# Binder mutations against a NIPSNAP domain-containing protein

The target was a NIPSNAP domain-containing protein from a Candidatus Bathyarchaeota archaeon.

Target sequence: MAIFLLDTWTVVKGKEAENEEVVRQILQYGSKHPEAFKLVKSLRCFRQGIGGKPPGRFVLVTEFESLHDTEEFFKKIKGDSEWRKIERKWREVMDATTSESLLWADIFRELWTEK

Starting minibinder sequence: FPFYPYTIEDKKGKKAPVLYNEDYMNPEQKAEMKRLIDEYKNGKLTAEELSEKASKLAKRALIEFKEAEKKQ

All structures and binding effects described here were computational predictions, not measurements.

## The first strand and second helix

In trial 1, p.Pro5Leu was applied to the binder's first strand, and predicted binding persisted essentially unchanged. Proline had packed against target Thr70 and Phe74; leucine reached Leu67, Glu71, Phe74 and Leu103. Meanwhile, binder Phe1 slipped off target Leu5, Phe73 and Phe74, perhaps cancelling any gain. The starting design remained the incumbent.

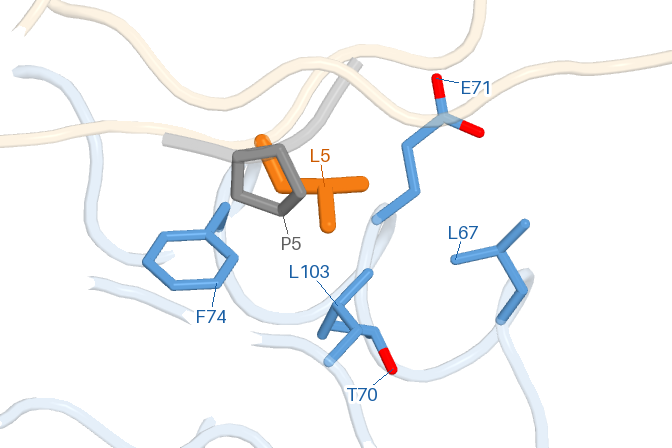
Binder p.Pro5Leu (old side chain gray, new orange) beside target Leu67, Thr70, Glu71, Phe74 and Leu103 (blue). The close-ups each come from a single predicted structure, whose polar contacts are dashed; the text counts only contacts that most of the models share.

In trial 2, the predicted affinity of the p.Leu62Asp and p.Lys66Val variant came out far behind the incumbent's. Both original second-helix residues had rested on target Arg91 and Ala96, with Lys66 also hydrogen-bonding to the backbone of Arg91 and Met94. The variant could not be placed reliably, plausibly because aspartate put charge on a nonpolar patch and valine could not supply those bonds.

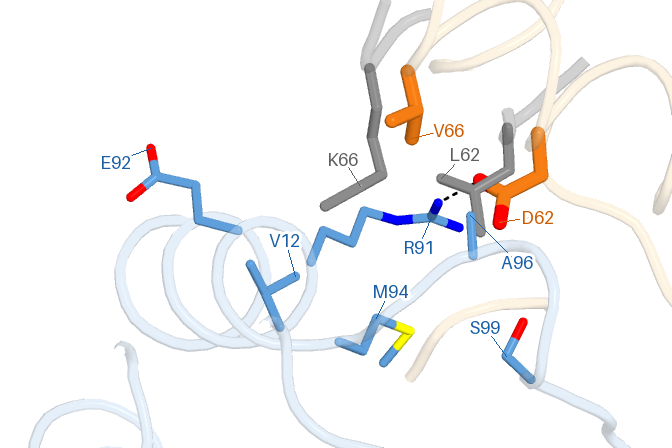
Binder p.Leu62Asp and p.Lys66Val with target Arg91, Met94 and Ala96.

In trial 3, p.Tyr6Arg, p.Thr7Leu and p.Tyr24Gln together favored predicted binding. Leu7 gave up threonine's side-chain hydrogen bond to target Glu71 but kept the backbone one and packed against Leu67 and Glu71. That nonpolar contact may have outweighed Arg6 sitting near the like-charged target Lys78, and loop residue 24 largely withdrawing from target Arg91. All three were carried forward.

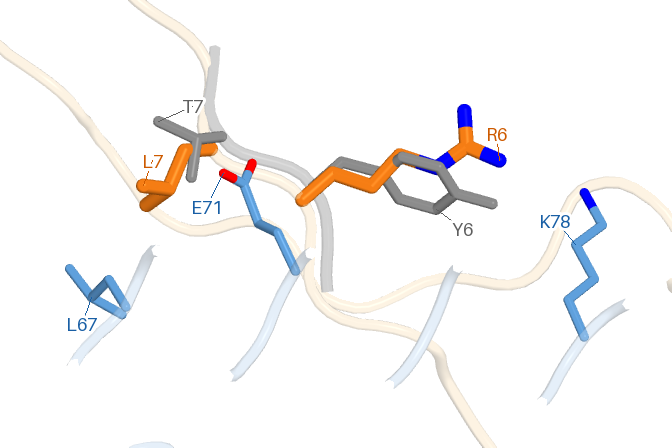
Binder p.Thr7Leu and p.Tyr6Arg with target Leu67, Glu71 and Lys78.

## The N-terminal loop

In trial 4, the binder took on p.Phe1His, and its predicted engagement was impaired. Phenylalanine had nestled among target Leu5, Phe73, Phe74, Trp83 and Trp90, its backbone hydrogen-bonded to Glu87. Histidine packed only against Met94, suggesting that a smaller, more polar ring suited this hydrophobic pocket poorly.

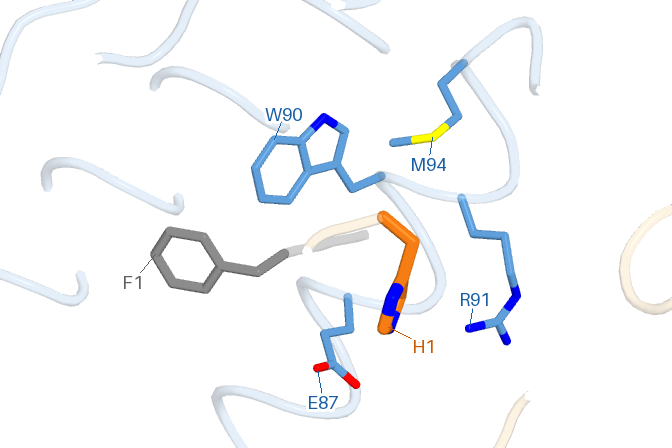
Binder p.Phe1His, with the old binder overlaid on the new pose, near target Glu87, Trp90 and Met94.

Trial 5 introduced p.Phe1Trp and p.Asp23Trp, and the prediction was looser binding. Trp1 stayed in the pocket, reaching target Phe37, Leu60 and Ile77 and hydrogen-bonding to Asp7 and Thr62. Loop residue 23, previously grazing target Lys78, now lay against Arg84. Binder Pro2 lost target Asp7 and binder Pro5 lost Leu103, so the extra bulk may have displaced neighbors.

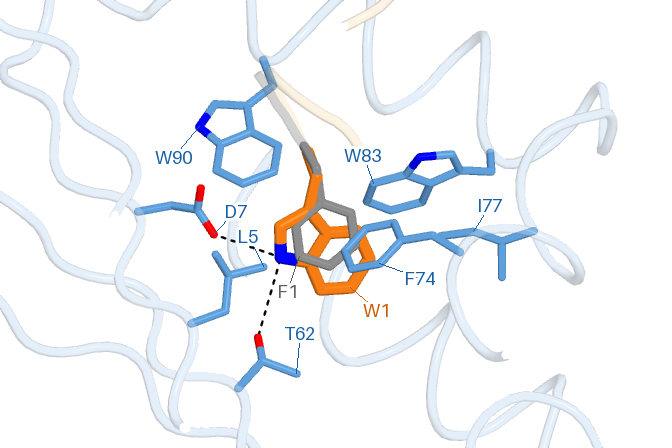
Binder p.Phe1Trp among target Asp7, Thr62, Phe74, Ile77, Trp83 and Trp90.

## The strands and helices

Trial 6 repeated p.Pro5Leu, and computationally this binder bound favorably compared with the incumbent. Leucine kept proline's contacts with target Thr70, Phe74 and Leu103 and added Glu71, while binder Leu19 gained target Leu5. Unlike in trial 1, Phe1 held its place, so the benefit apparently depended on context. The variant became the incumbent.

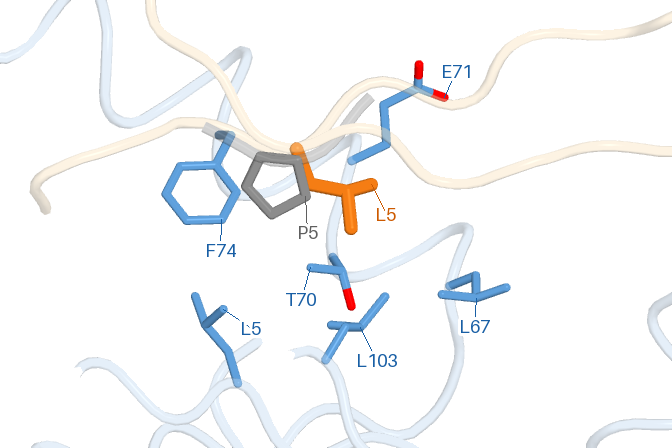
Binder p.Pro5Leu with target Leu5, Thr70, Glu71, Phe74 and Leu103.

When trial 7 applied p.Ile63Val and p.Phe65Asp to the second helix, predicted binding weakened. Val63 still touched target Ala96 and Thr97, and Asp65 formed a salt bridge with Arg91, but binder Leu62 lost its contact with that arginine. The new charge pair perhaps could not repay the loss of nonpolar bulk.

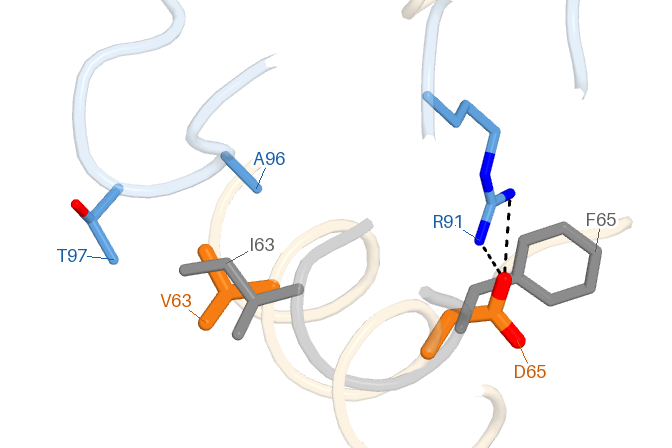
Binder p.Ile63Val and p.Phe65Asp with target Arg91, Ala96 and Thr97.

In trial 8, the variant with p.Leu5Pro, p.Ala31Glu and p.Glu48Ile came out behind in predicted affinity. Helix positions 31 and 48 had no lasting target contact before or after. Proline lost target Glu71 and Leu103, and binder Leu19 lost target Leu5, making the reversal of trial 6 the likeliest cause.

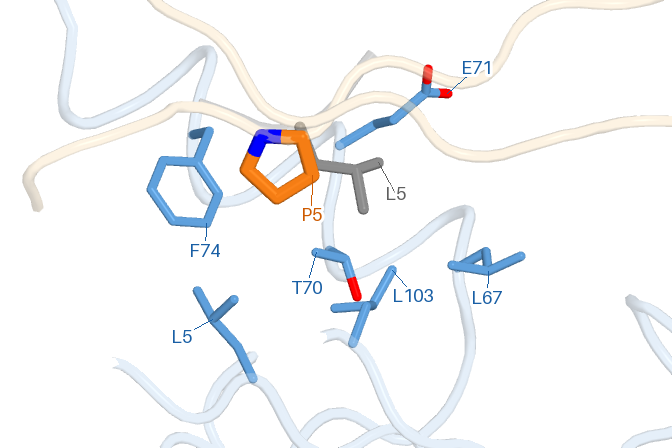
Binder p.Leu5Pro with target Leu5, Thr70, Glu71, Phe74 and Leu103.

In trial 9, p.Tyr4Ala, p.Leu7Ile and p.Gln24Met disfavored predicted binding. Ile7 kept leucine's contacts and Met24 settled against target Arg91. On the first strand, Tyr4 had packed against target Phe74, Lys78 and Glu87 and hydrogen-bonded to Glu87. Alanine retained only Phe74, probably the main cost.

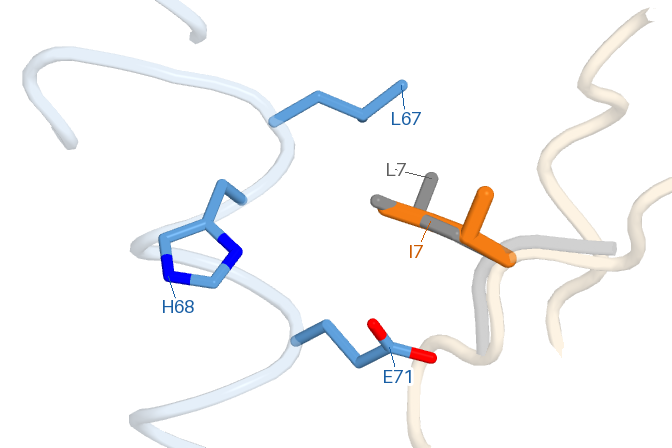
Binder p.Leu7Ile with target Leu67, His68 and Glu71.

With p.Phe1Tyr and p.Pro17Trp in trial 10, modelled engagement was impaired. Tyr1 remained in the pocket and hydrogen-bonded to target Thr62, but lost the backbone bond to Glu87. On the second strand, Trp17 touched target Leu67 and Leu103 just as proline had, while binder Lys66 lost target Ala96. Neither mutation could be blamed alone.

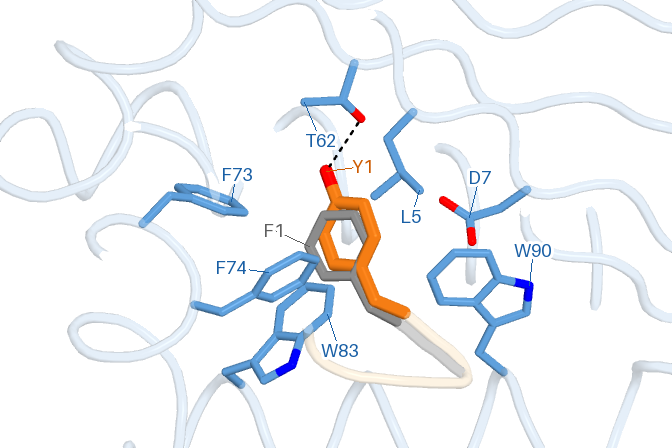
Binder p.Phe1Tyr among target Leu5, Thr62, Phe73, Phe74, Trp83 and Trp90.

Introducing p.Leu5Met and p.Lys59Arg in trial 11 gave tighter predicted binding. Flexible Met5 traded target Leu103 for Leu67, keeping Thr70, Glu71 and Phe74. On the second helix, Arg59 preserved lysine's hydrogen bonds to the backbone of target Thr97 and Ser99, though not its packing on Thr97. The contacts did not clearly explain the gain; both mutations joined the incumbent.

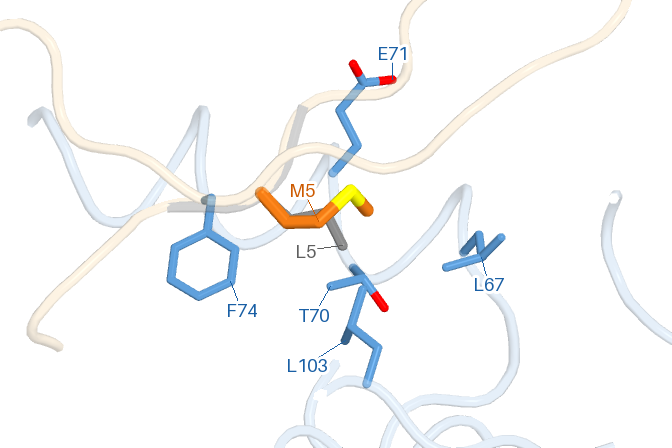
Binder p.Leu5Met with target Leu67, Thr70, Glu71, Phe74 and Leu103.

In trial 12, the binder carrying p.Met5Pro, p.Leu7Thr and p.Arg59Lys was computed to bind less favorably than the incumbent. Thr7 regained its side-chain bond to target Glu71, but positions 5 and 7 both lost packing against Leu67 and Glu71, and Lys59 lost the bond to target Ser99. This fitted a preference for larger nonpolar residues on the strand.

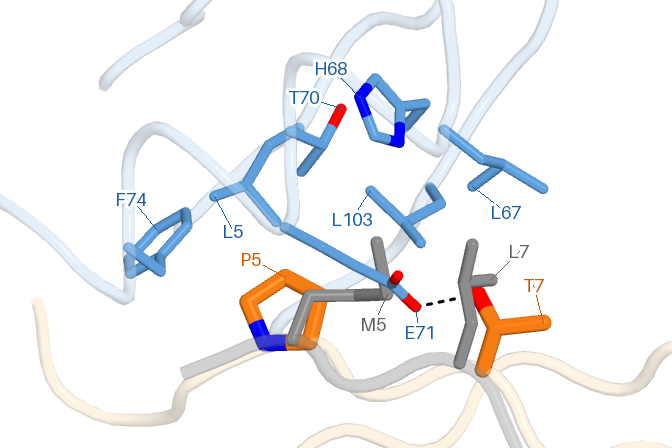
Binder p.Met5Pro and p.Leu7Thr with target Leu67, Thr70, Glu71, Phe74 and Leu103.

## The second helix and the pocket region

When p.Arg59Leu alone was applied in trial 13, predicted binding weakened sharply. Arginine had hydrogen-bonded to the backbone of target Thr97 and Ser99, whereas leucine only brushed Ala96 and Ser99. The site appeared to need a long side chain able to donate hydrogen bonds.

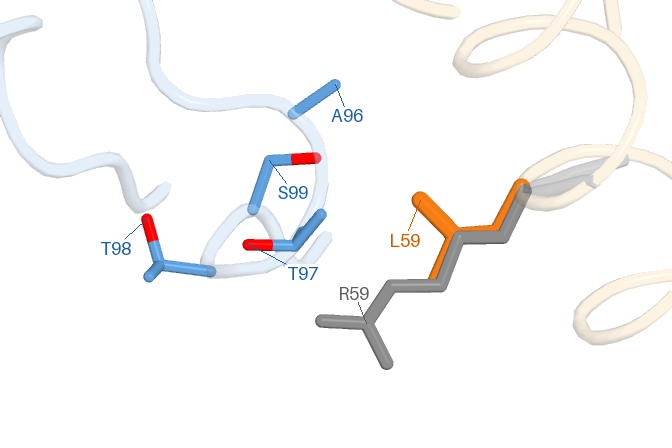
Binder p.Arg59Leu with target Ala96, Thr97 and Ser99.

In trial 14, the p.Leu7Met and p.Glu69Asn variant trailed the incumbent in predicted affinity. Met7 reproduced leucine's contacts with target Leu67 and Glu71. On the second helix, neutral Asn69 forfeited glutamate's salt bridge with target Arg91, the more likely source of the decline.

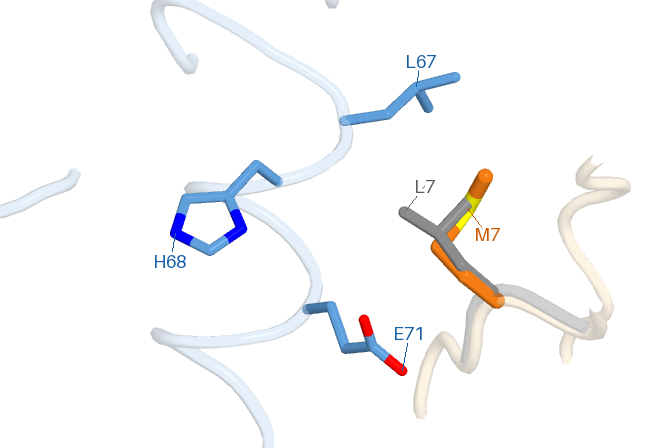
Binder p.Leu7Met with target Leu67, His68 and Glu71.

In trial 15, p.Phe1Tyr, p.Leu7Phe and p.Arg59Lys worked against predicted binding. Tyr1 again hydrogen-bonded to target Thr62, this time keeping the bond to Glu87, while Phe7 and Lys59 retained their predecessors' contacts. The contacts left the decline unexplained, although burying tyrosine's hydroxyl might have carried a cost.

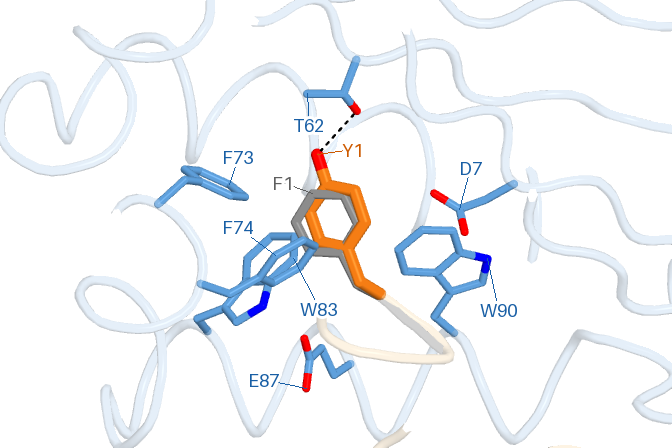
Binder p.Phe1Tyr among target Thr62, Phe73, Phe74, Trp83, Glu87 and Trp90.

Once the binder took on p.Pro2Ile, p.Pro17Leu and p.Asp23Ser in trial 16, predicted engagement was severely impaired. Ile2 lost target Asp7, Leu17 exchanged target Trp112 for Leu67, and Ser23 gave up a salt bridge with target Arg84. Binder Phe1 also shifted, losing target Trp90 and its bond to Glu87, so rigid Pro2 may have been positioning it.

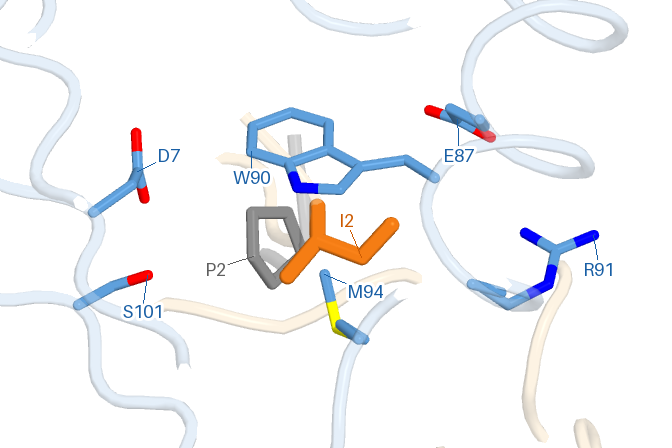
Binder p.Pro2Ile with target Asp7, Glu87, Trp90 and Met94.

Trial 17 introduced p.Leu62Trp, and the prediction was much looser binding. Tryptophan kept leucine's contacts with target Arg91 and Ala96, adding Met94 and a hydrogen bond to Ser99, yet binder Pro2 lost target Trp90. The large ring may have crowded a site sized for leucine.

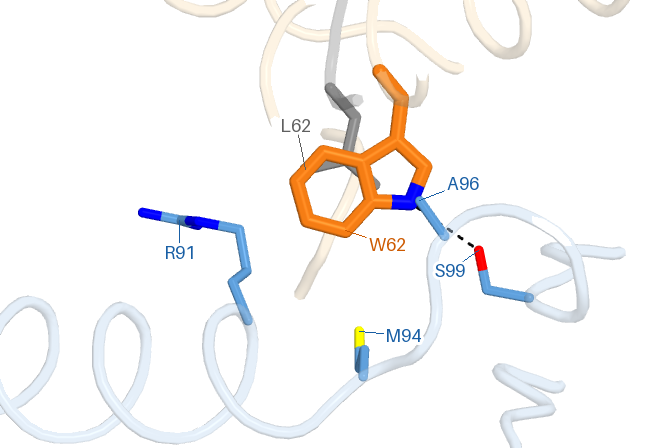
Binder p.Leu62Trp with target Arg91, Met94, Ala96 and Ser99.

In trial 18, the binder carrying p.Phe1Gln, p.Leu62Lys and p.Glu69Ala compared very unfavorably with the incumbent in computed binding. No dependable bound arrangement emerged. The mutations removed the pocket-filling ring, put a positive charge where leucine had met target Arg91, and eliminated a salt bridge to that arginine; any of these could have contributed.

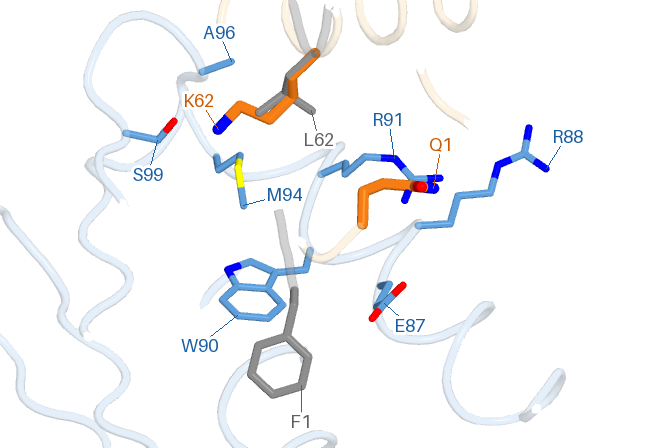
Binder p.Phe1Gln and p.Leu62Lys, overlaid on the earlier design's pose, near target Trp90, Arg91, Met94 and Ala96.

## What the target wants from a binder

The best design came from trial 11 and carried p.Pro5Met, p.Tyr6Arg, p.Thr7Leu, p.Tyr24Gln and p.Lys59Arg. Its interface was modelled confidently, and its predicted binding far exceeded the starting design's.

Final sequence: FPFYMRLIEDKKGKKAPVLYNEDQMNPEQKAEMKRLIDEYKNGKLTAEELSEKASKLARRALIEFKEAEKKQ

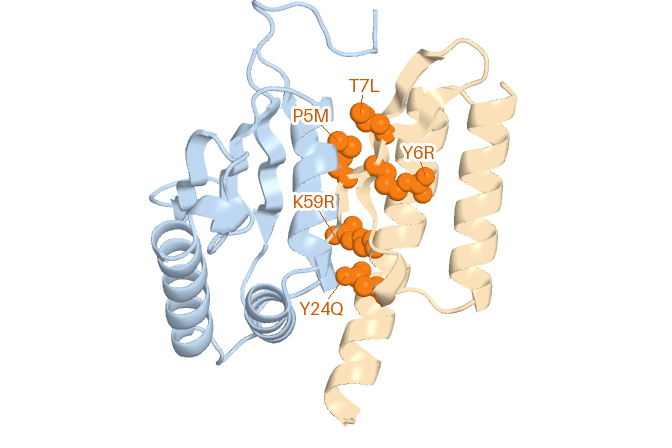
The final complex, with the target pale blue, the binder pale orange and side chains differing from the start as orange spheres.

The predictions favored binder Phe1 in the aromatic pocket formed by target Phe73, Phe74, Trp83 and Trp90, with Pro2 beside it. On the first strand, they favored Tyr4 against target Phe74 and Glu87, and nonpolar Met5 and Leu7 against target Leu67 and Glu71.

On the second helix, they favored long hydrogen-bond donors, Arg59 and Lys66, facing the target backbone from Arg91 to Ser99, and medium-sized, nonpolar Leu62 against target Arg91 and Ala96. Acidic Asp23 and Glu69 suited target Arg84 and Arg91, though these positions, like several others, were changed only in combination.

The predictions argued against polar or bulkier replacements for binder Phe1, charge or a large ring at position 62, and a nonpolar side chain at 59. Extra contacts alone did not ensure better predicted binding, particularly when neighboring residues lost theirs.